Client: The target is the bacterial thiol-disulfide oxidoreductase DCC.

Target sequence: MITVWYDAQCGLCSREINHYRRIAPAGIFHWRDVMASETELQQHGITVAQGLLALHARDDAGTIHQGVDAFILIWRQLKRWRLLAVLIALPGIRQAAGLAYRFFANWRFQKLTHCQVAAQQEKCD

Starting nanobody: QLQLVESGGGLVQAGGSMRLSCAASRNITNLVTGWHRQAPGKQRELVAKIFYRYLEYADSVKGRFTISRDNTKNTVYLQMNSLKVEDTAVYYCAAIEDRYDLEYWGQGTQVTVSS

In silico complex, binder last:
Amino acid sequence: MITVWYDAQCGLCSREINHYRRIAPAGIFHWRDVMASETELQQHGITVAQGLLALHARDDAGTIHQGVDAFILIWRQLKRWRLLAVLIALPGIRQAAGLAYRFFANWRFQKLTHCQVAAQQEKCD
Amino acid sequence: QLQLVESGGGLVQAGGSMRLSCAASRNITNLVTGWHRQAPGKQRELVAKIFYRYLEYADSVKGRFTISRDNTKNTVYLQMNSLKVEDTAVYYCAAIEDRYDLEYWGQGTQVTVSS
């Protein structure tokens, strides 16, 4: 069972994840909202703000993947997306995609009110 | 659609306390909710926001005001202590639904602090 933590309050993120949920084989994924998963994320050293900033996934072996690596893990399980996972995982391409994702994720994080409220509180903690 | 109805405003002496309530027409768990205020002749300003356990306050109210929320009652509260005359304003309840890029406002409740 692969566990995926995503920001259900992000319109773009939830639409993308909902697409994967529709096409994924049954019993492969456990889809979790970051806001409902604080205790579980803390056990892996992941704050709520970190979970809102980037996608995180835990594979069958218990390894945490984040950002582009989490997407690659998901795509490998999806018939139509498997080729994309292979291509993005190639050296050079993976690093470039990772940088592009981090730029997009930071831009998105700065625009969303719920992300900013969570980030501000965690700075003060 | 979401409707927000404020209550609890009125007249209070400086140094006193008052509690505002905002009743929402549906579940607000996944919304960023909070309070804004607008004094006569001034722009509306943030007072406080709450999202799950995460809180944000304007500097002018830190230590005096406390925001809280009861998701089972769909209600947001603002406890205002050590009130000052400059806290006199219309207080508005607001909710932000980032998933759909929507913003909701109540009609406001008057708070008047007399010296």
């Amino acid at each position: 069972m692969i566990t995926v933590w995503y920001d259900a309050q992000c319109g773009l993120c939830s639409r993308e994840i909902n697409h994967y949920r529709r096409i994924a084989p049954a019993g492969i994924f456990h889809w979790r909202d970051v806001m409902a998963s604080e205790t579980e994320l803390q056990q892996h050293g992941i704050t709520v703000a970190q979970g809102l900033l980037a996608l995180h996934a835990r594979d069958d072996a218990g390894t945490i993947h984040q950002g582009v690596d989490a997407f690659i893990l998901i795509w490998r399980q999806l018939k139509r997306w498997r080729l994309l996972a292979v291509l993005i995982a190639l050296p050079g391409i993976r690093q470039a995609a990772g940088l592009a994702y981090r730029f997009f994720a930071n831009w998105r994080f700065q625009k969303l009110t719920h992300c900013q409220v969570a980030a501000q509180q965690e700075k003060c903690d | 659609q979401l409707q927000l109805v404020e209550s609890g405003g009125g007249l209070v002496q400086a140094g006193g306390s008052m509690r505002l309530s905002c009743a929402a027409s549906r579940n607000i768990t996944n919304l960023v909710t909070g309070w804004h205020r607008q004094a006569p002749g001034k722009q509306r300003e943030l007072v406080a926001k709450i999202f799950y356990r995460y809180l944000e306050y304007a500097d002018s109210v830190k230590g005096r005001f406390t925001i809280s929320r009861d998701n089972t009652k769909n209600t947001v509260y603002l406890q205002m202590n050590s009130l000052k005359v400059e806290d006199t304003a219309v207080y508005y309840c607001a909710a932000i639904e980032d998933r759909y890029d929507l913003e909701y406002w109540g009609q406001g409740t008057q708070v008047t602090v007399s010296s």

Consultant: All structures and outcomes here are computed predictions, untested by experiment.

Client: Numbering sequentially along each chain, the binder's N30 in CDR1 rests against target Q9. How does N30M alter recognition?

Consultant: Predicted recognition worsens, so the starting design remains the current lead. M30 still meets Q9, but a small polar amide may suit that loop glutamine better than a long hydrophobic chain.

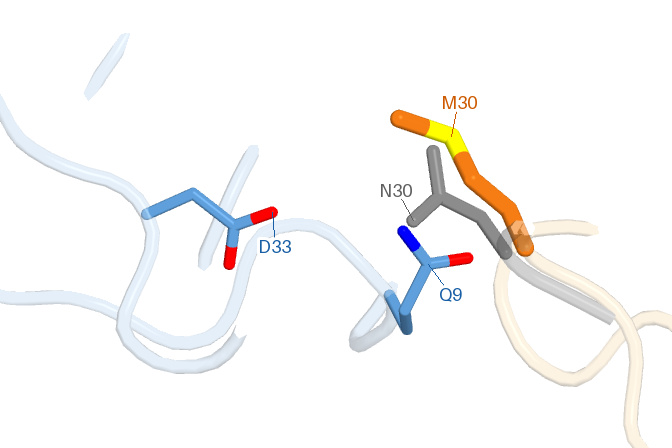
N30M beside target Q9 and D33, with the old side chain gray, the new one orange and target residues blue. The close-ups each come from a single predicted structure, whose polar contacts are dashed; the text follows the consensus of the predictions, so the two can differ.

Client: In CDR2, K49 grazes target T113 and V117, while Y54 lies against target M35, V48, V117, A118 and Q121. Should K49Y/Y54F bind worse?

Consultant: No, it is predicted to bind better and becomes the current lead. Y49 packs against T113 and V117, and F54 keeps the tyrosine's partners. Fuller coverage of the helix or shedding a hydroxyl in mostly hydrophobic surroundings could each help.

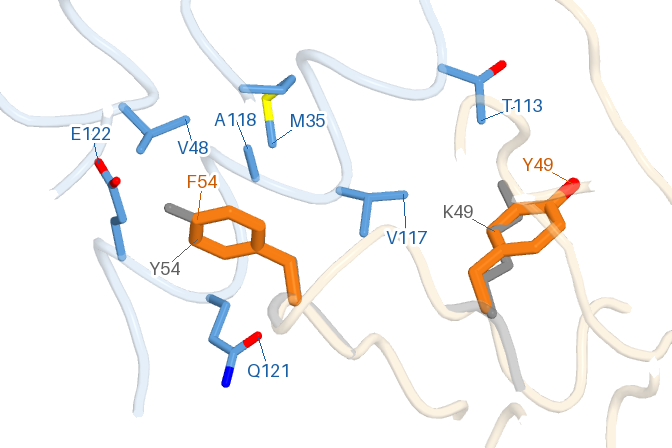
K49Y/Y54F with target M35, V48, T113, V117, A118 and Q121.

Client: F51 in CDR2 contacts target M35 and H114. Does F51M weaken the interaction?

Consultant: No, the modelled interaction tightens, and the mutation is carried forward. M51 keeps both partners and adds target Q9, while binder F54 trades target V117 for E38. A flexible chain may fit here more easily than a rigid ring.

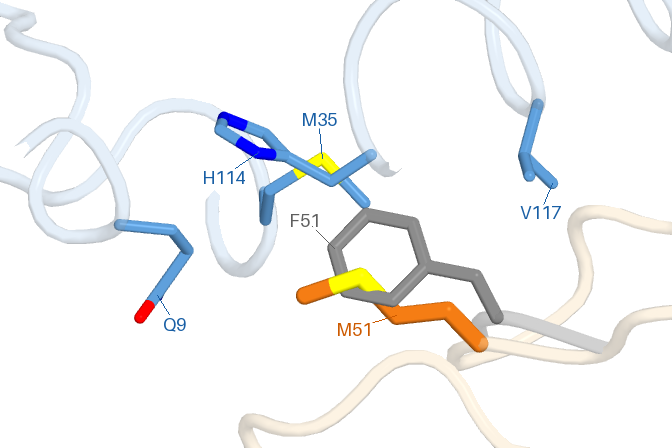
F51M among target Q9, M35, H114 and V117.

Client: Binder Y49 covers target T113 and V117, and F54 meets target M35, E38, V48, A118 and Q121. Does Y49V/F54L push affinity up or down?

Consultant: Far down, by prediction, with no reliable placement of the binder. Shrinking both aromatics probably leaves gaps, though this design cannot apportion the loss.

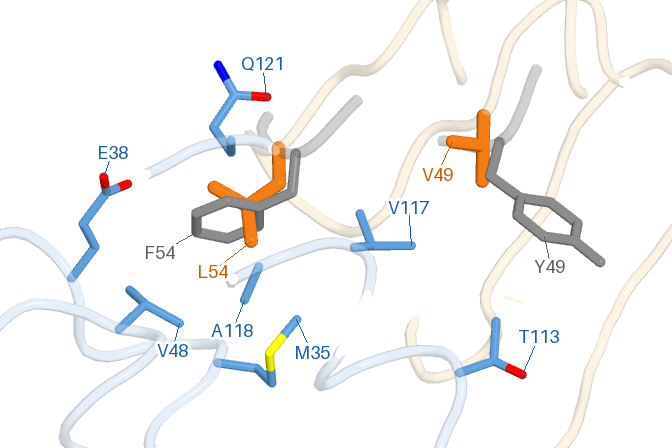
Y49V/F54L with target M35, V48, T113, V117 and Q121.

Client: How does F54L alone, at that same patch around target M35 and V48, alter recognition?

Consultant: Predicted recognition worsens greatly, again without a dependable bound structure. This mutation is therefore damaging by itself. Leucine is hydrophobic too, so the site seems to need the breadth of a ring.

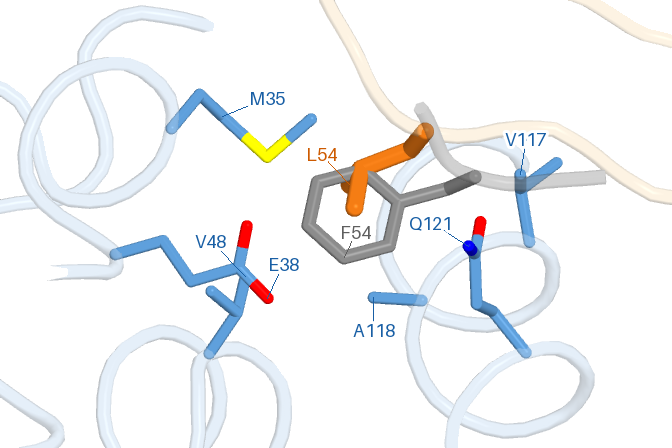
F54L with target M35, E38, V48, A118 and Q121.

Client: Binder Y52 touches target M35. R99 in CDR3 lies against target Q9 and hydrogen-bonds to the backbone of A8 and Q9. Should Y52W/R99Q bind worse than the current lead?

Consultant: Yes, far worse in the prediction, and its position on the target is uncertain. Tryptophan may be too bulky, or glutamine may replace arginine poorly.

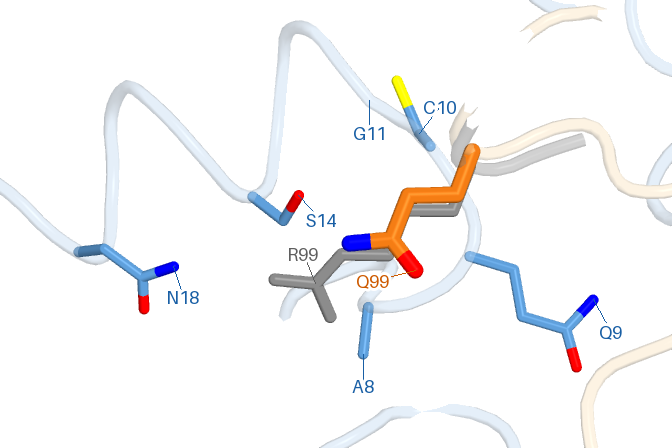
R99Q near target A8, Q9 and C10.

Client: Binder M51 contacts target Q9, M35 and H114, and the backbone of binder L55 hydrogen-bonds to target Q121. Does M51F/L55T weaken the interaction?

Consultant: Yes, it is predicted to weaken. T55 adds a side-chain hydrogen bond to Q121, F51 exchanges Q9 for target V117, and binder F54 shifts from target E38 back to V117. The restored ring is the likelier cause, since methionine alone does better there.

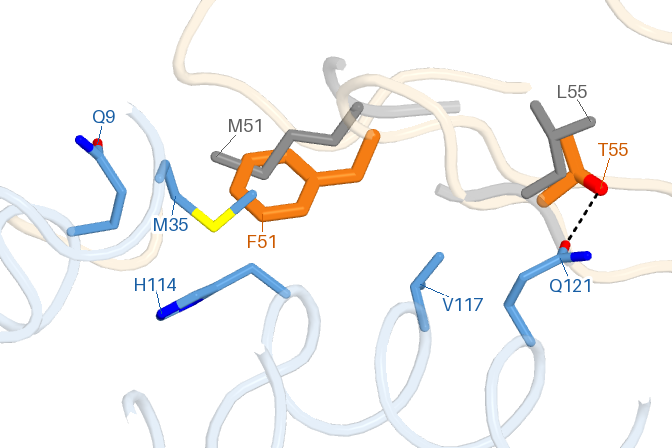
M51F/L55T with target Q9, M35, H114, V117 and Q121.

Client: R53 in CDR2 forms salt bridges with target E38 and D125. Does R53W move affinity up or down?

Consultant: Computed affinity falls sharply, and no trustworthy complex emerges. A bulky neutral ring cannot pair with those carboxylates as arginine does, which probably explains it.

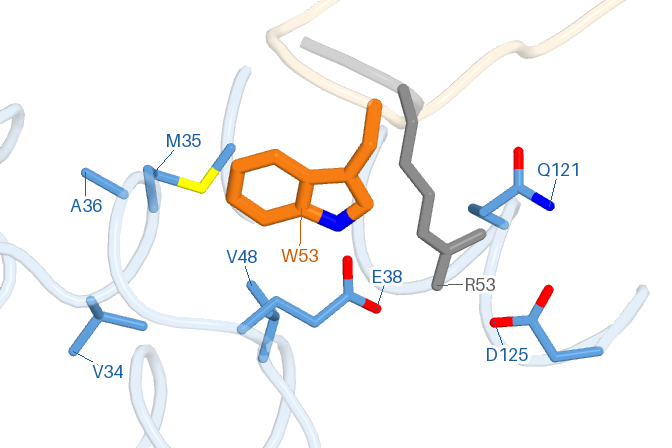
R53W laid onto the current lead's pose, near target M35, E38 and D125.

Client: How does Y52F/R53P alter recognition, given that these residues meet target M35 and the E38 and D125 pair, respectively?

Consultant: Recognition is predicted to be much poorer, with no settled binding mode. Proline removes the charge and constrains the backbone, either of which could hurt. The cost of losing the tyrosine hydroxyl stays unknown.

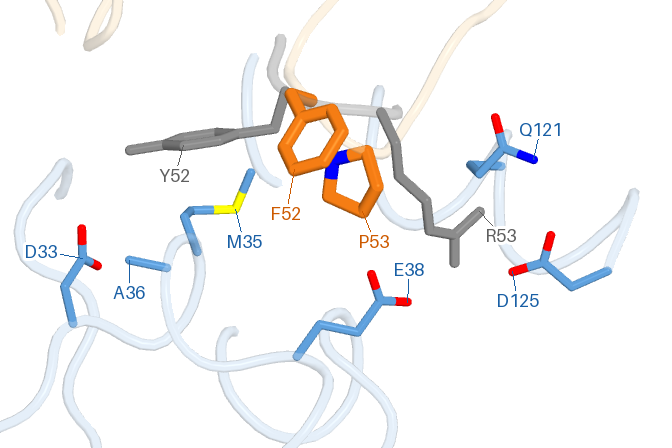
Y52F/R53P laid onto the current lead's pose, near target M35, A36, E38 and D125.

Client: Binder Y49 rests on target T113 and V117, and Y52 on target M35. Should we expect Y49L/Y52I to bind worse?

Consultant: Yes, much weaker binding is expected, and the binder cannot be placed with confidence. Smaller aliphatic chains may fail to reproduce the broad packing of one or both tyrosines.

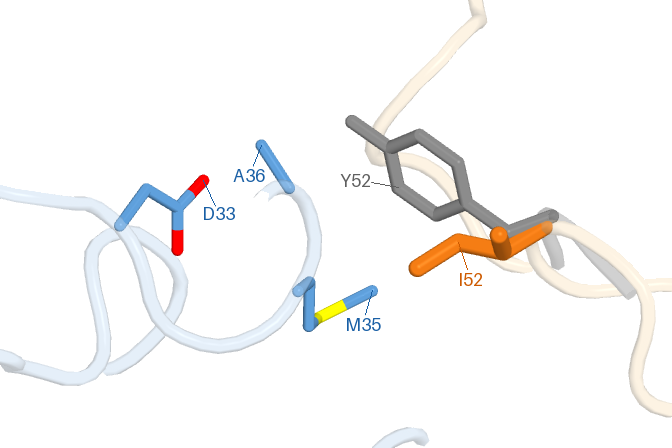
Y52I beside target D33, M35 and A36.

Client: Y52T/R53H again replaces the binder's partners for target M35, E38 and D125. Does it weaken the interaction?

Consultant: Yes, severely, as modelled. T52 only brushes M35, and H53 hydrogen-bonds to E38 without either salt bridge. Binder N30 and M51 also lose target Q9. Both replacements seem too short, and histidine is usually uncharged.

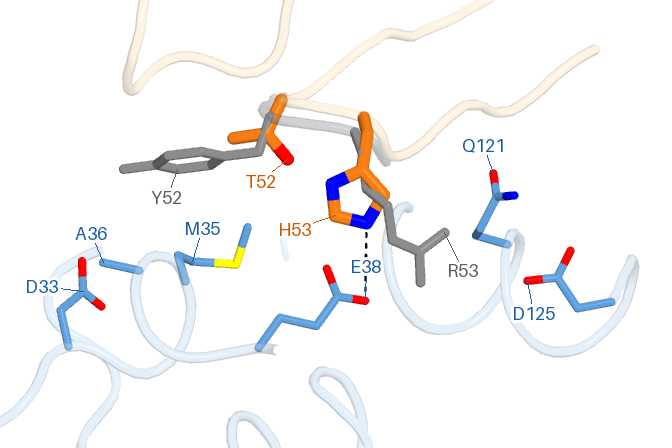
Y52T/R53H with target M35, A36, E38 and D125.

Client: With binder Y52 on target M35 and R99 along target A8 and Q9, which way does Y52V/R99S push affinity?

Consultant: Steeply down, in the prediction. Shortening both side chains may remove too much packing, but there are no reliable contacts to show which matters.

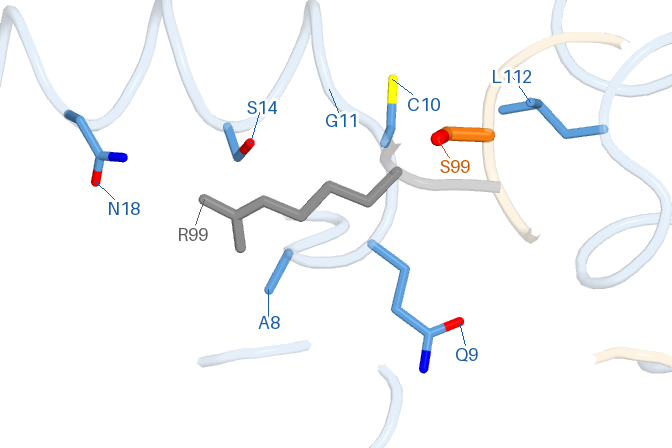
R99S near target A8, Q9, C10 and L112.

Client: In CDR2, L55 bonds through its backbone to target Q121, and E56 touches target Q120. How does L55T/E56M alter recognition?

Consultant: Predicted recognition improves, making this the current lead. T55 adds a side-chain hydrogen bond to Q121, and M56 reaches target V117 as well as Q120. Binder Y52 gains target A36, although M51 loses target H114 and R99 loses target A8. A closer fit along the helix may outweigh those losses, but neither mutation is assessed alone.

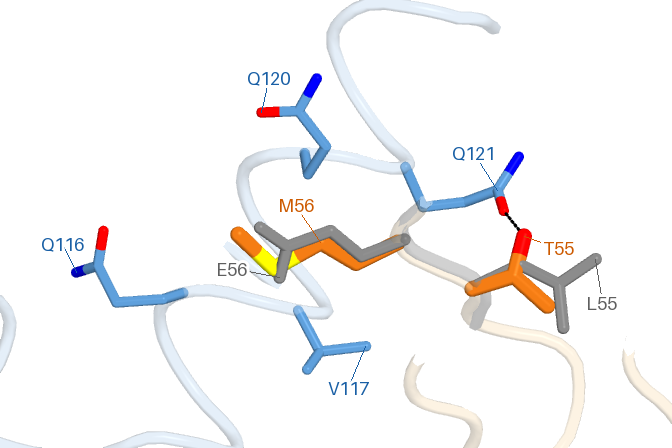
L55T/E56M with target Q116, V117, Q120 and Q121.

Client: D98 in CDR3 nestles against target L112, T113 and H114, hydrogen-bonding to the backbone of the last two and the H114 side chain. Binder R99 holds target Q9. Should D98N/R99S bind worse?

Consultant: Yes, predicted binding is far worse. N98 keeps L112 and the H114 side-chain bond but loses the backbone bonds. S99 still bonds to Q9 without packing against it. Aspartate probably caps the helix beginning at T113, which a neutral amide does less well, though serine may contribute to the loss.

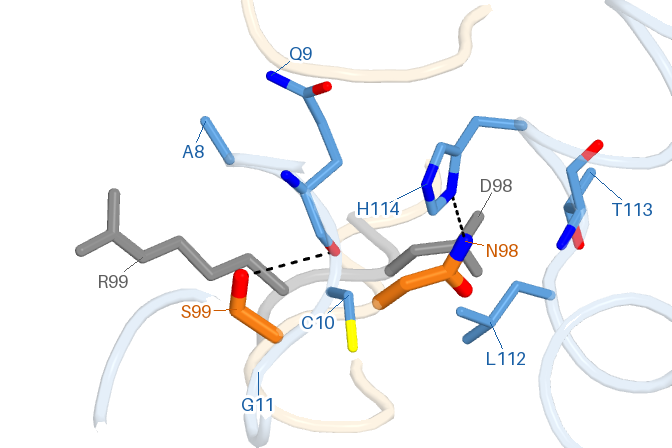
D98N/R99S with target Q9, L112, T113 and H114.

Client: Does D98Y alone, replacing that hydrogen-bond partner of target T113 and H114, weaken the interaction?

Consultant: Yes, the computed interaction weakens greatly. Y98 leans on target Q9 and T113 with none of those hydrogen bonds, and binder N30, V32 and Y49 each lose packing. Bulk apparently cannot substitute for a compact carboxylate.

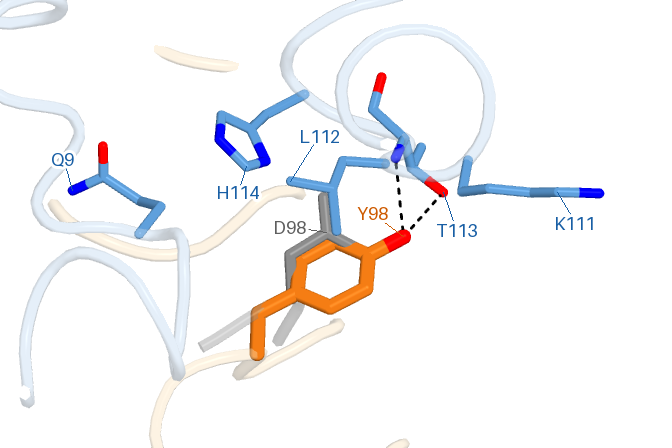
D98Y with target Q9, L112, T113 and H114.

Client: V32 in CDR1 touches target T113 and H114. Does V32T send affinity up or down?

Consultant: Neither, it seems from the prediction, so the current lead keeps valine. T32 retains T113 and loses H114. Its similar branched shape is presumably enough.

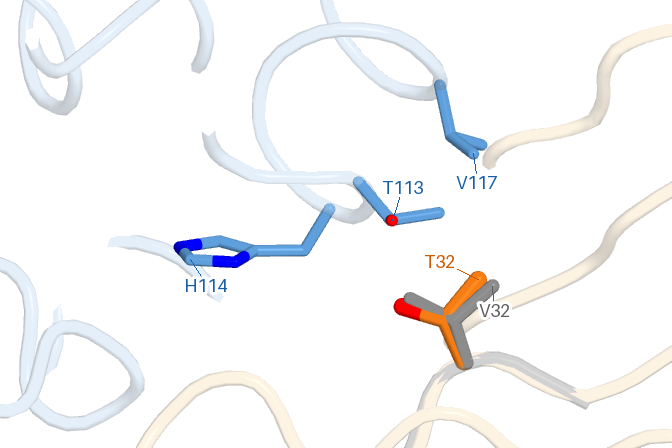
V32T beside target T113, H114 and V117.

Client: Binder M51 meets target Q9 and M35, while R99 lies against Q9 and pairs with its backbone. How does M51F/R99A alter recognition?

Consultant: Modelled recognition worsens. A99 preserves both Q9 interactions and F51 adds target H114 and V117, so their contacts do not explain it. Elsewhere, binder Y52 loses target A36, and F54 again trades target E38 for V117, suggesting that the ring displaces its neighbours. Losing arginine may also matter.

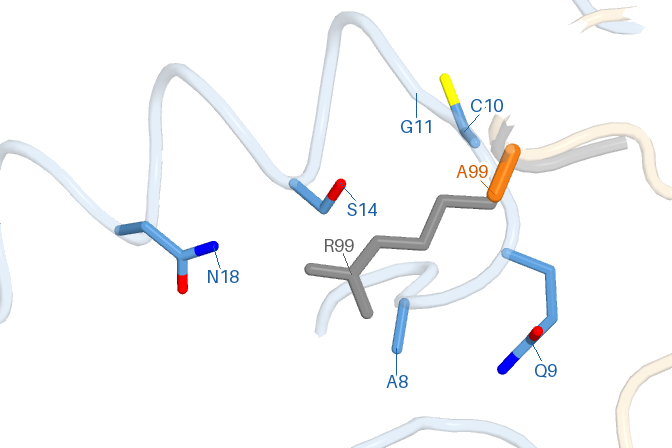
R99A near target A8, Q9 and C10.

Client: Binder R53 pairs with target E38 and D125, and I96 in CDR3 touches target T113. Should R53L/I96R bind worse?

Consultant: Yes, it is predicted to bind far worse, with no credible bound arrangement. Leucine cannot form the salt bridges, and arginine may crowd T113 or bury a charge there.

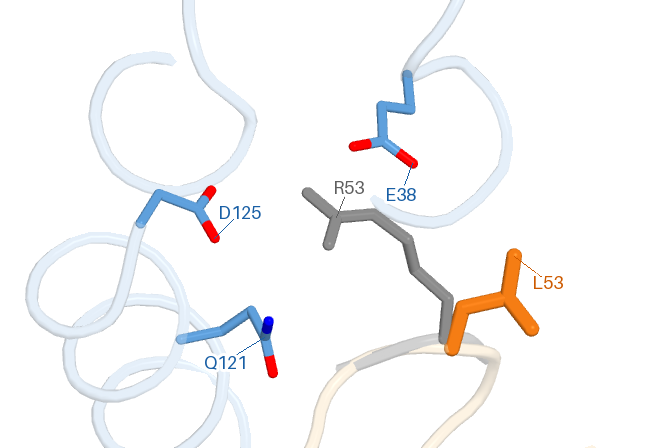
R53L with target E38, Q121 and D125.

Client: Which design is best overall?

Consultant: The one carrying K49Y/F51M/Y54F/L55T/E56M. It is predicted to bind far better than the start, with a confidently modelled interface.

Final sequence: QLQLVESGGGLVQAGGSMRLSCAASRNITNLVTGWHRQAPGKQRELVAYIMYRFTMYADSVKGRFTISRDNTKNTVYLQMNSLKVEDTAVYYCAAIEDRYDLEYWGQGTQVTVSS

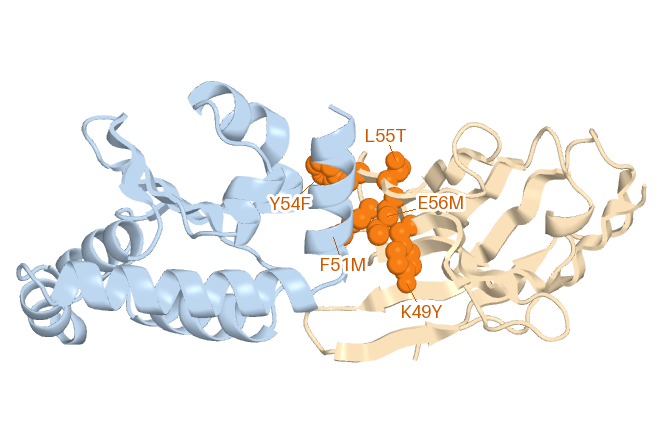
The final complex, with the target pale blue, the binder pale orange and side chains differing from the start as orange spheres.

Client: What does this target want from a binder?

Consultant: The predictions favor three anchors on the binder: a positively charged arginine at 53 for target E38 and D125, a phenyl ring at 54 against target M35, V48 and A118, and an aspartate at 98 for the backbone of target T113 and H114. Flexible methionine is preferred to phenylalanine at 51.

With support only from paired mutations, they also favor tyrosines at binder positions 49 and 52, threonine at 55 to bond with target Q121, methionine at 56 against target V117, and retaining arginine at 99. Binder position 30 prefers asparagine to methionine, while 32 accepts valine or threonine. Above all, the predictions argue against removing the charge at 53 or 98 and against replacing the CDR2 rings at 49, 52 and 54 with smaller aliphatic chains.